# Side-chain replacements at the interface of a nanobody and an HD domain-containing protein

The target is an HD domain-containing protein from Bacillota: MAAWQRVIDLFRFKLRKDDRQLAESYLEEAGLFLFNQMSYADQKHAVNVGRYLLSDKIDTTGADLKLLIKAALLHDVGKVKGEIAWWNRIIVGVIRRFFPKLRQKRAKRGEAGLGHALYVDLSHPDRGAYMAQSLGIDPTVVSLIKHHHDPLNEQASLELALLQIADAKS

The starting nanobody, numbered sequentially rather than by an antibody scheme, is: QVQLQESGGGLVQPGGSLRLSCAASGDISSIIAMGWYRQSPGKQRELVATILDNGNTHHVYSVKGRFTISRENAKNAWYLQMNSLKPEDTGVYYCHAGILYSPISWGQGTQVTVSS

However plausible, all structures and binding effects described here are computed predictions, not measurements.

## Binder positions near target Q133, S134 and L135

The first step, A33L, enlarges a CDR1 alanine that only grazes target S134. With this replacement, the binder is predicted to hold the target less firmly. Leucine reaches target M131 and S134, but binder Y37 and T50 lose hydrogen bonds to the nearby target backbone, suggesting that the added bulk shifts the fit. The starting design remains the current lead.

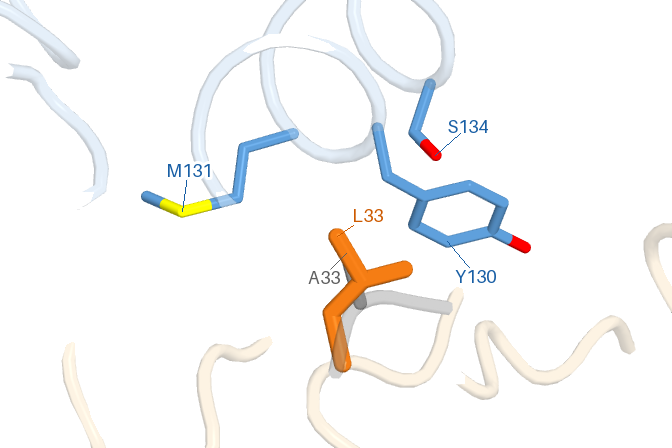
A33L beside target Y130, M131 and S134, with the old side chain gray, the new one orange and target residues blue. The close-ups each come from a single predicted structure, whose polar contacts are dashed; some don't hold up in repeat predictions, and the text doesn't count them.

Step 2, I104V, shortens a CDR3 residue resting on target Q133. If it is applied, binding is expected to stay about flat, and the lead is unchanged. Valine still meets target Q133, so the extra methyl group of isoleucine seems dispensable.

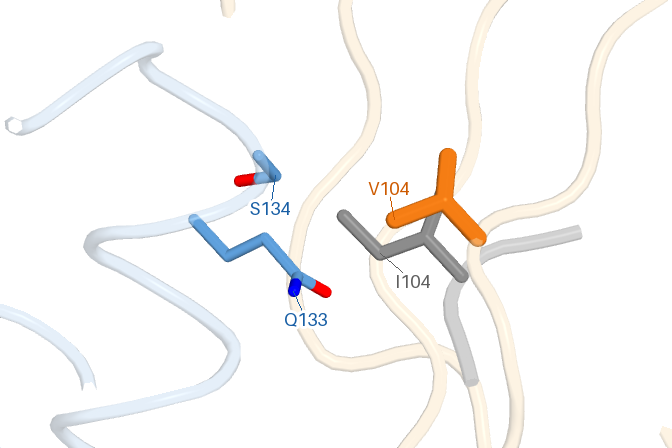
I104V beside target Q133 and S134.

Step 3, H58Y, alters a CDR2 histidine lying against target E29, A30, F33 and L135. Under this variant, the modelled interaction is favoured, and it becomes the current lead. Tyrosine keeps the same partners, and its larger ring may cover this mostly nonpolar patch better. Binder N54 and H96 also gain hydrogen bonds to target Q37 and Y130, respectively.

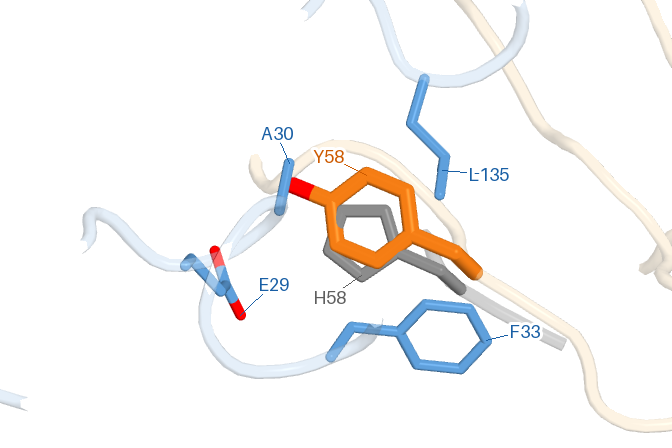
H58Y among target E29, A30, F33 and L135.

## The target helix around Y130 and M131

Step 4 is L100V+I104D. Binder L100 touches target Y119, S123, D126 and R127, while binder I104 touches target Y130 and Q133. The predicted consequence is greatly weakened binding, and the pair is dropped. No reliable binding arrangement emerges; both replacements remove nonpolar surface, but their effects cannot be separated here.

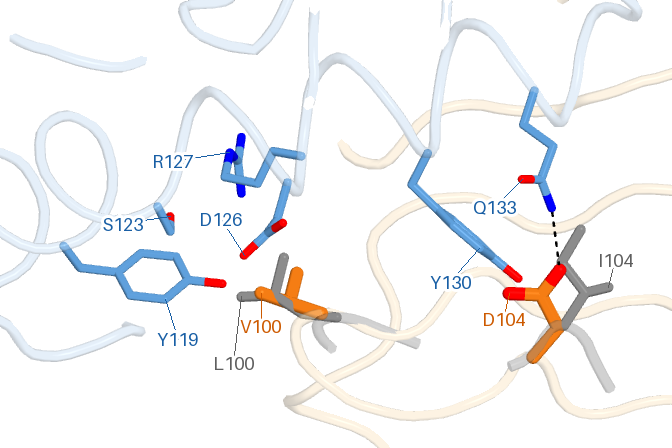
L100V+I104D with target Y119, S123, D126, R127, Y130 and Q133.

Step 5 applies I104D alone at the contact with target Y130 and Q133. With it, the binder is predicted to hold far less firmly, so the lead stands. The complex is again uncertain. Aspartate is sufficient for the loss in this background, perhaps because its charge is shielded from water without adequate compensation.

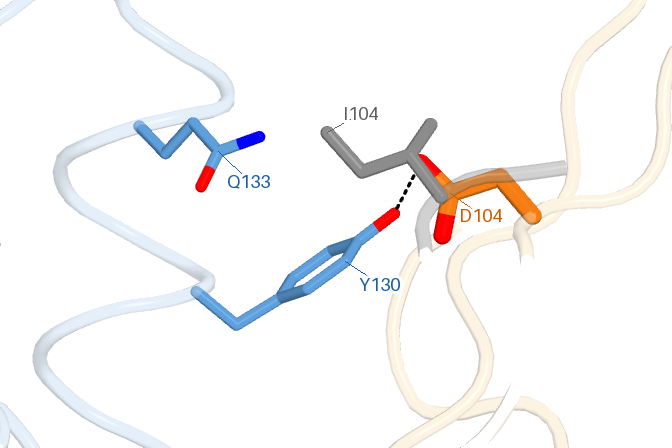
I104D beside target Y130 and Q133.

Step 6, L52P, replaces a CDR2 leucine nestled among target F33, Q37 and M131. If it is applied, computed binding falls sharply, and leucine is retained. The variant cannot be placed with confidence. Proline has less reach, lacks a backbone NH and may distort CDR2.

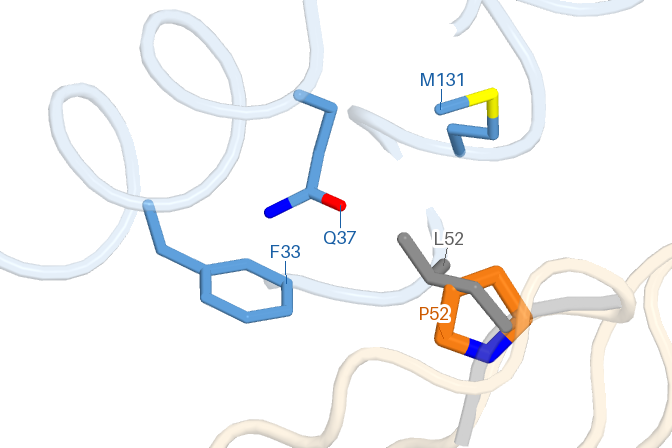
L52P laid onto the earlier design's pose, with target F33, Q37 and M131.

Step 7 is I32L+A33L+L100V. Binder I32 meets target R127 and Y130, binder A33 now meets target Y130, and binder L100 lies along the helix from target Y119 to R127. Under this variant, interaction is predicted to be disfavoured, and the lead stays. Both new leucines reach target M131, but valine gives up target Y119 and S123. Binder Y37 and T50 lose hydrogen bonds to the target backbone, as with A33L alone, which may contribute.

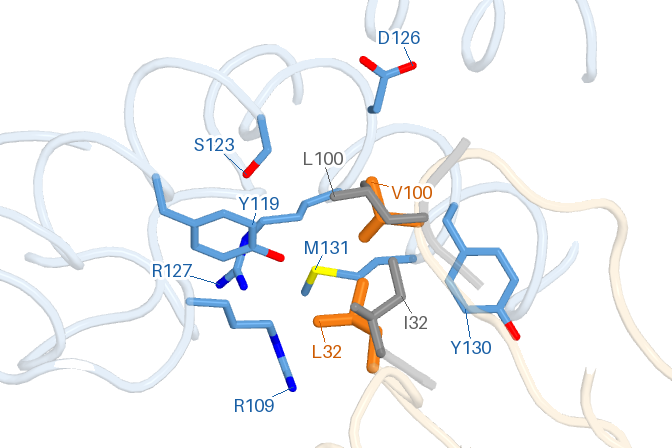
I32L+L100V with target residues including Y119, S123, R127, Y130 and M131.

Step 8 is Y58L+H96L+G98V. Binder Y58 covers the patch around target F33, while binder H96 and the backbone of binder G98 hydrogen-bond to target Y130. The computed consequence is much weaker binding, and nothing is kept. Binder L58 misses target L135, and although the valine rests against target Y130, the hydrogen bonds from binder positions 96 and 98 disappear. Either loss could matter.

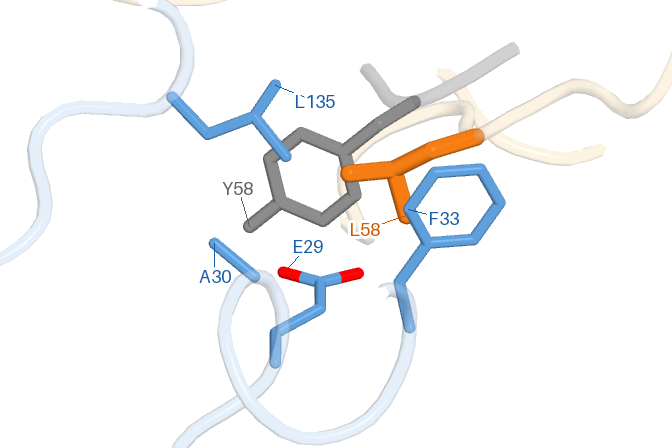
Y58L among target E29, A30, F33 and L135.

Step 9 is I32L+A33L+I104D. All three original residues touch target Y130; the first also meets target R127 and the last target Q133. With this combination, the binder is predicted to hold the target more firmly, and it becomes the current lead. Binder L33 adds contact with target M131, and binder D104 hydrogen-bonds to target Y130, although binder Y37 and T50 again lose bonds to the target backbone.

A33L and I104D each lower predicted binding alone, so their effects evidently depend on context. The leucines may seat the binder so that aspartate finds a hydrogen-bond partner, but no single replacement can be credited.

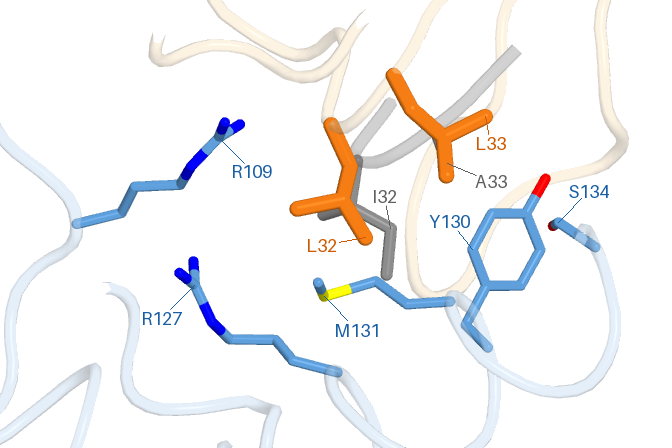
I32L+A33L with target R109, R127, Y130, M131 and S134.

## The target F33 patch and the neighbouring helix

Step 10 is L52Y+Y58S. Both original residues contact target F33, with the leucine also on target Q37 and M131 and the tyrosine on target E29, A30 and L135. If the pair is applied, predicted binding drops steeply, leaving the lead in place. No dependable structure results; crowding at binder position 52 and lost coverage at 58 are both possible causes.

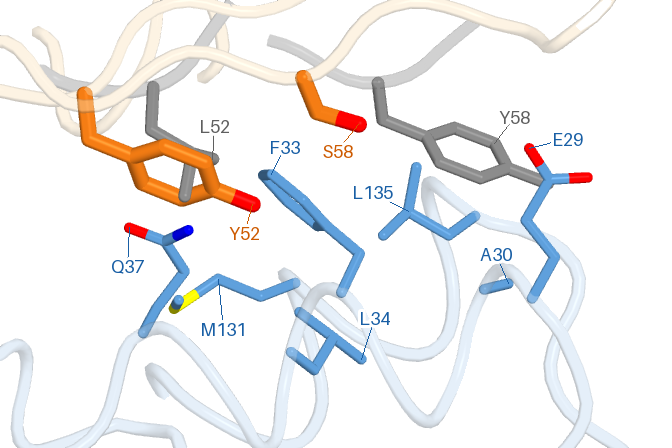
L52Y+Y58S with target residues including E29, F33, Q37, M131 and L135.

Step 11 is L33V+G98E. Binder L33 sits on target Y130 and M131, and binder G98 just brushes that tyrosine. Under this variant, the modelled interaction is strongly disfavoured, and it is set aside. Valine keeps only target M131, glutamate moves against target Y130, and binder D104 loses its hydrogen bond there. A second carboxylate near this ring may disturb the aspartate, though the shorter valine could also be responsible.

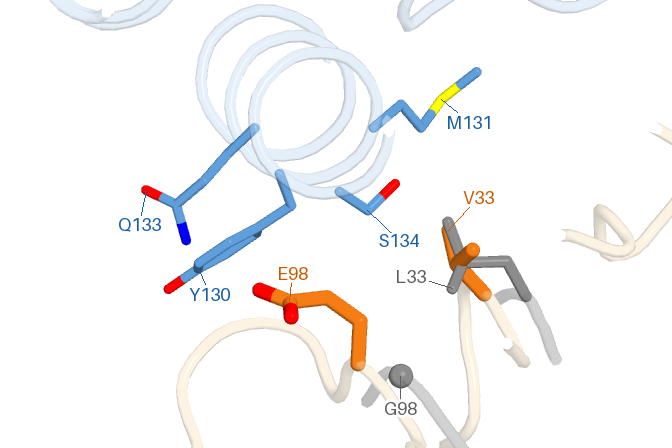
L33V+G98E with target Y130, M131, Q133 and S134.

Step 12 is N56Y+Y58L+I99M. Binder N56 hydrogen-bonds to target Q37 and, like binder Y58, touches target F33; binder I99 scarcely reaches target Y130. The expected consequence is severely weakened binding, so the lead is retained. The arrangement is too uncertain for contacts to explain the result.

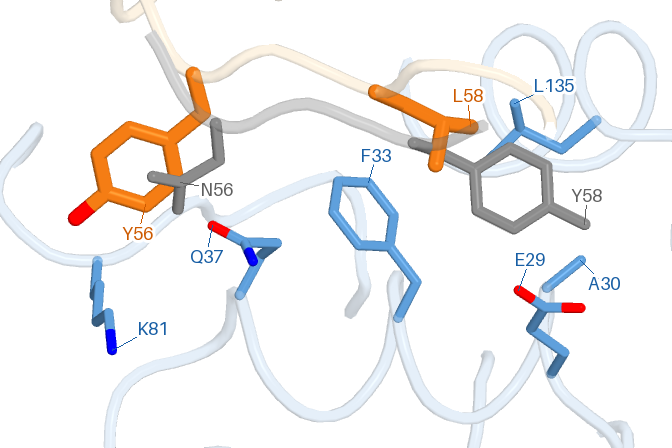
N56Y+Y58L with target E29, A30, F33, Q37, K81 and L135.

Step 13, L52I+Y58L, changes the leucine and tyrosine that share target F33. With these replacements, the binder is predicted to grip much less firmly, and neither is adopted. Binder I52 keeps only target Q37, losing target F33 and M131, while binder L58 loses target E29. Both side chains are hydrophobic, so shape probably matters here too.

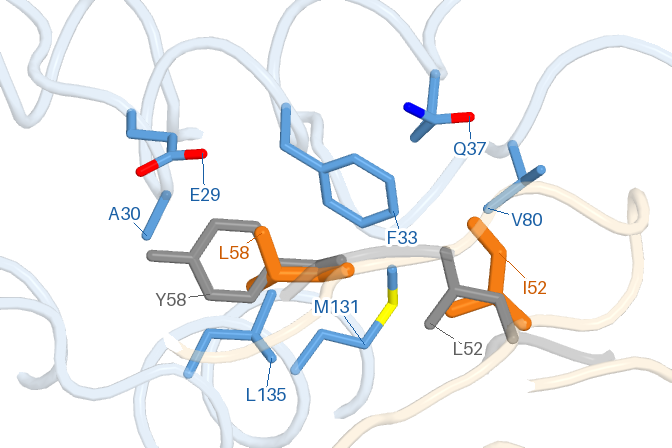
L52I+Y58L with target residues including E29, F33, Q37, M131 and L135.

## Contacts around target Q37 and D126

Step 14 is N56G+L100V. Binder N56 contacts target F33 and Q37, and binder L100 now contacts target D126, R127 and Y130. If both are applied, binding is predicted to rise, making this the current lead. Glycine has little contact and valine loses target Y130, so local packing does not explain the gain. A small repositioning might: binder D27 gains a salt bridge to target R109, binder L32 reaches target M131, and binder H96 hydrogen-bonds to target Y130.

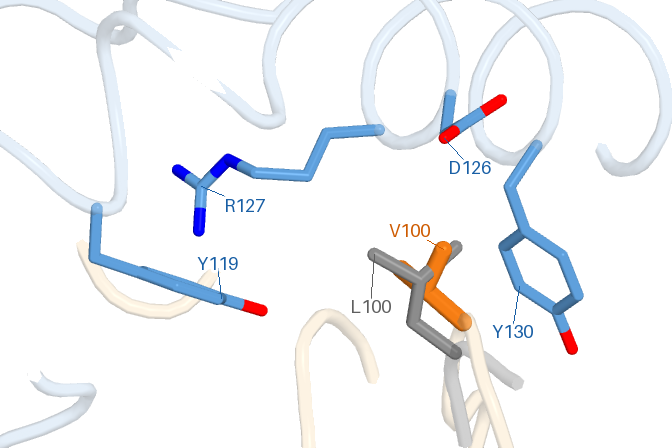
L100V with target Y119, D126, R127 and Y130.

Step 15 is N54D+Y58L+D104I. Binder N54 hydrogen-bonds to target Q37 and touches target V80, binder Y58 covers the target F33 patch, and binder D104 bonds to target Y130. Under this variant, interaction is computed to be heavily disfavoured, and the lead stands. Without a trustworthy complex, the added charge, lost ring and removed aspartate all remain possible causes.

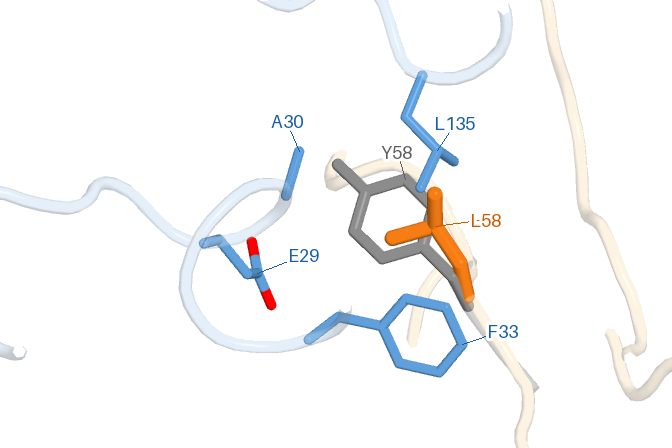
Y58L laid onto the earlier design's pose, with target E29, A30, F33 and L135.

Step 16 is T50F+L52S+Y101F. Binder T50 touches target L135, and binder L52 touches target F33, Q37 and M131. Binder Y101 lies against target Y119, S123 and D126, hydrogen-bonding to the last. The predicted consequence is far weaker binding, and the variant is discarded. Its placement is unresolved, but serine offers little nonpolar surface, the phenylalanine at 101 lacks a hydroxyl, and the one at 50 may be too bulky.

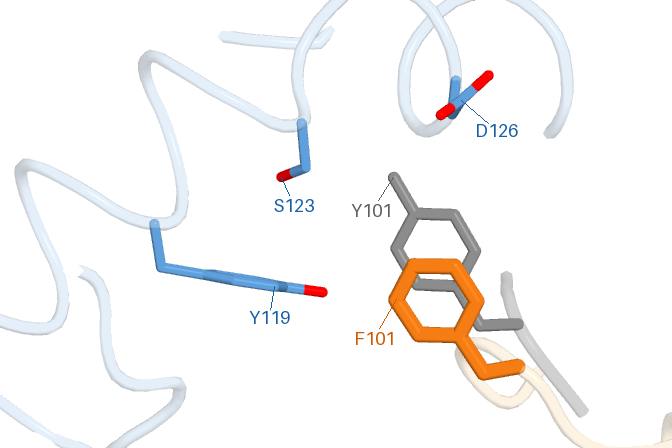
Y101F laid onto the earlier design's pose, with target Y119, S123 and D126.

## The interface as a whole

The best design, from step 14, carries I32L+A33L+N56G+H58Y+L100V+I104D. It is predicted to bind far better than the start, with a confidently modelled interface: QVQLQESGGGLVQPGGSLRLSCAASGDISSILLMGWYRQSPGKQRELVATILDNGGTYHVYSVKGRFTISRENAKNAWYLQMNSLKPEDTGVYYCHAGIVYSPDSWGQGTQVTVSS

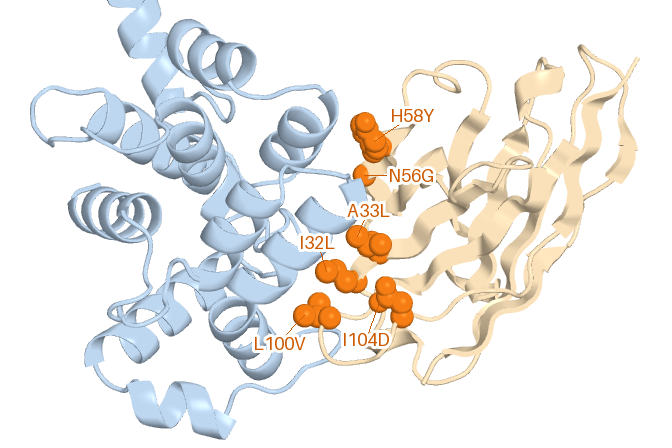
The final complex, with the target pale blue, the binder pale orange and side chains that differ from the start as orange spheres.

The predictions favour a binder that covers the target's nonpolar F33, M131 and L135 with leucine at position 52 and tyrosine at 58, supported by binder L47 and T50. H58Y is the only gain traced to a single replacement. Around target Y130, they favour binder L32, L33 and D104 as a set, with a hydrogen bond from binder H96. The smaller binder G56 and V100 are favoured as a pair. Polar contacts complete the modelled interface: binder N54 and Y101 hydrogen-bond to target Q37 and D126, and binder D27 and K64 form salt bridges with target R109 and E29, respectively.

The predictions argue against introducing A33L or I104D alone. Every variant that replaces binder L52 or Y58, or adds a side chain at binder G98, is also predicted to bind far worse, although only L52P is tested without accompanying replacements.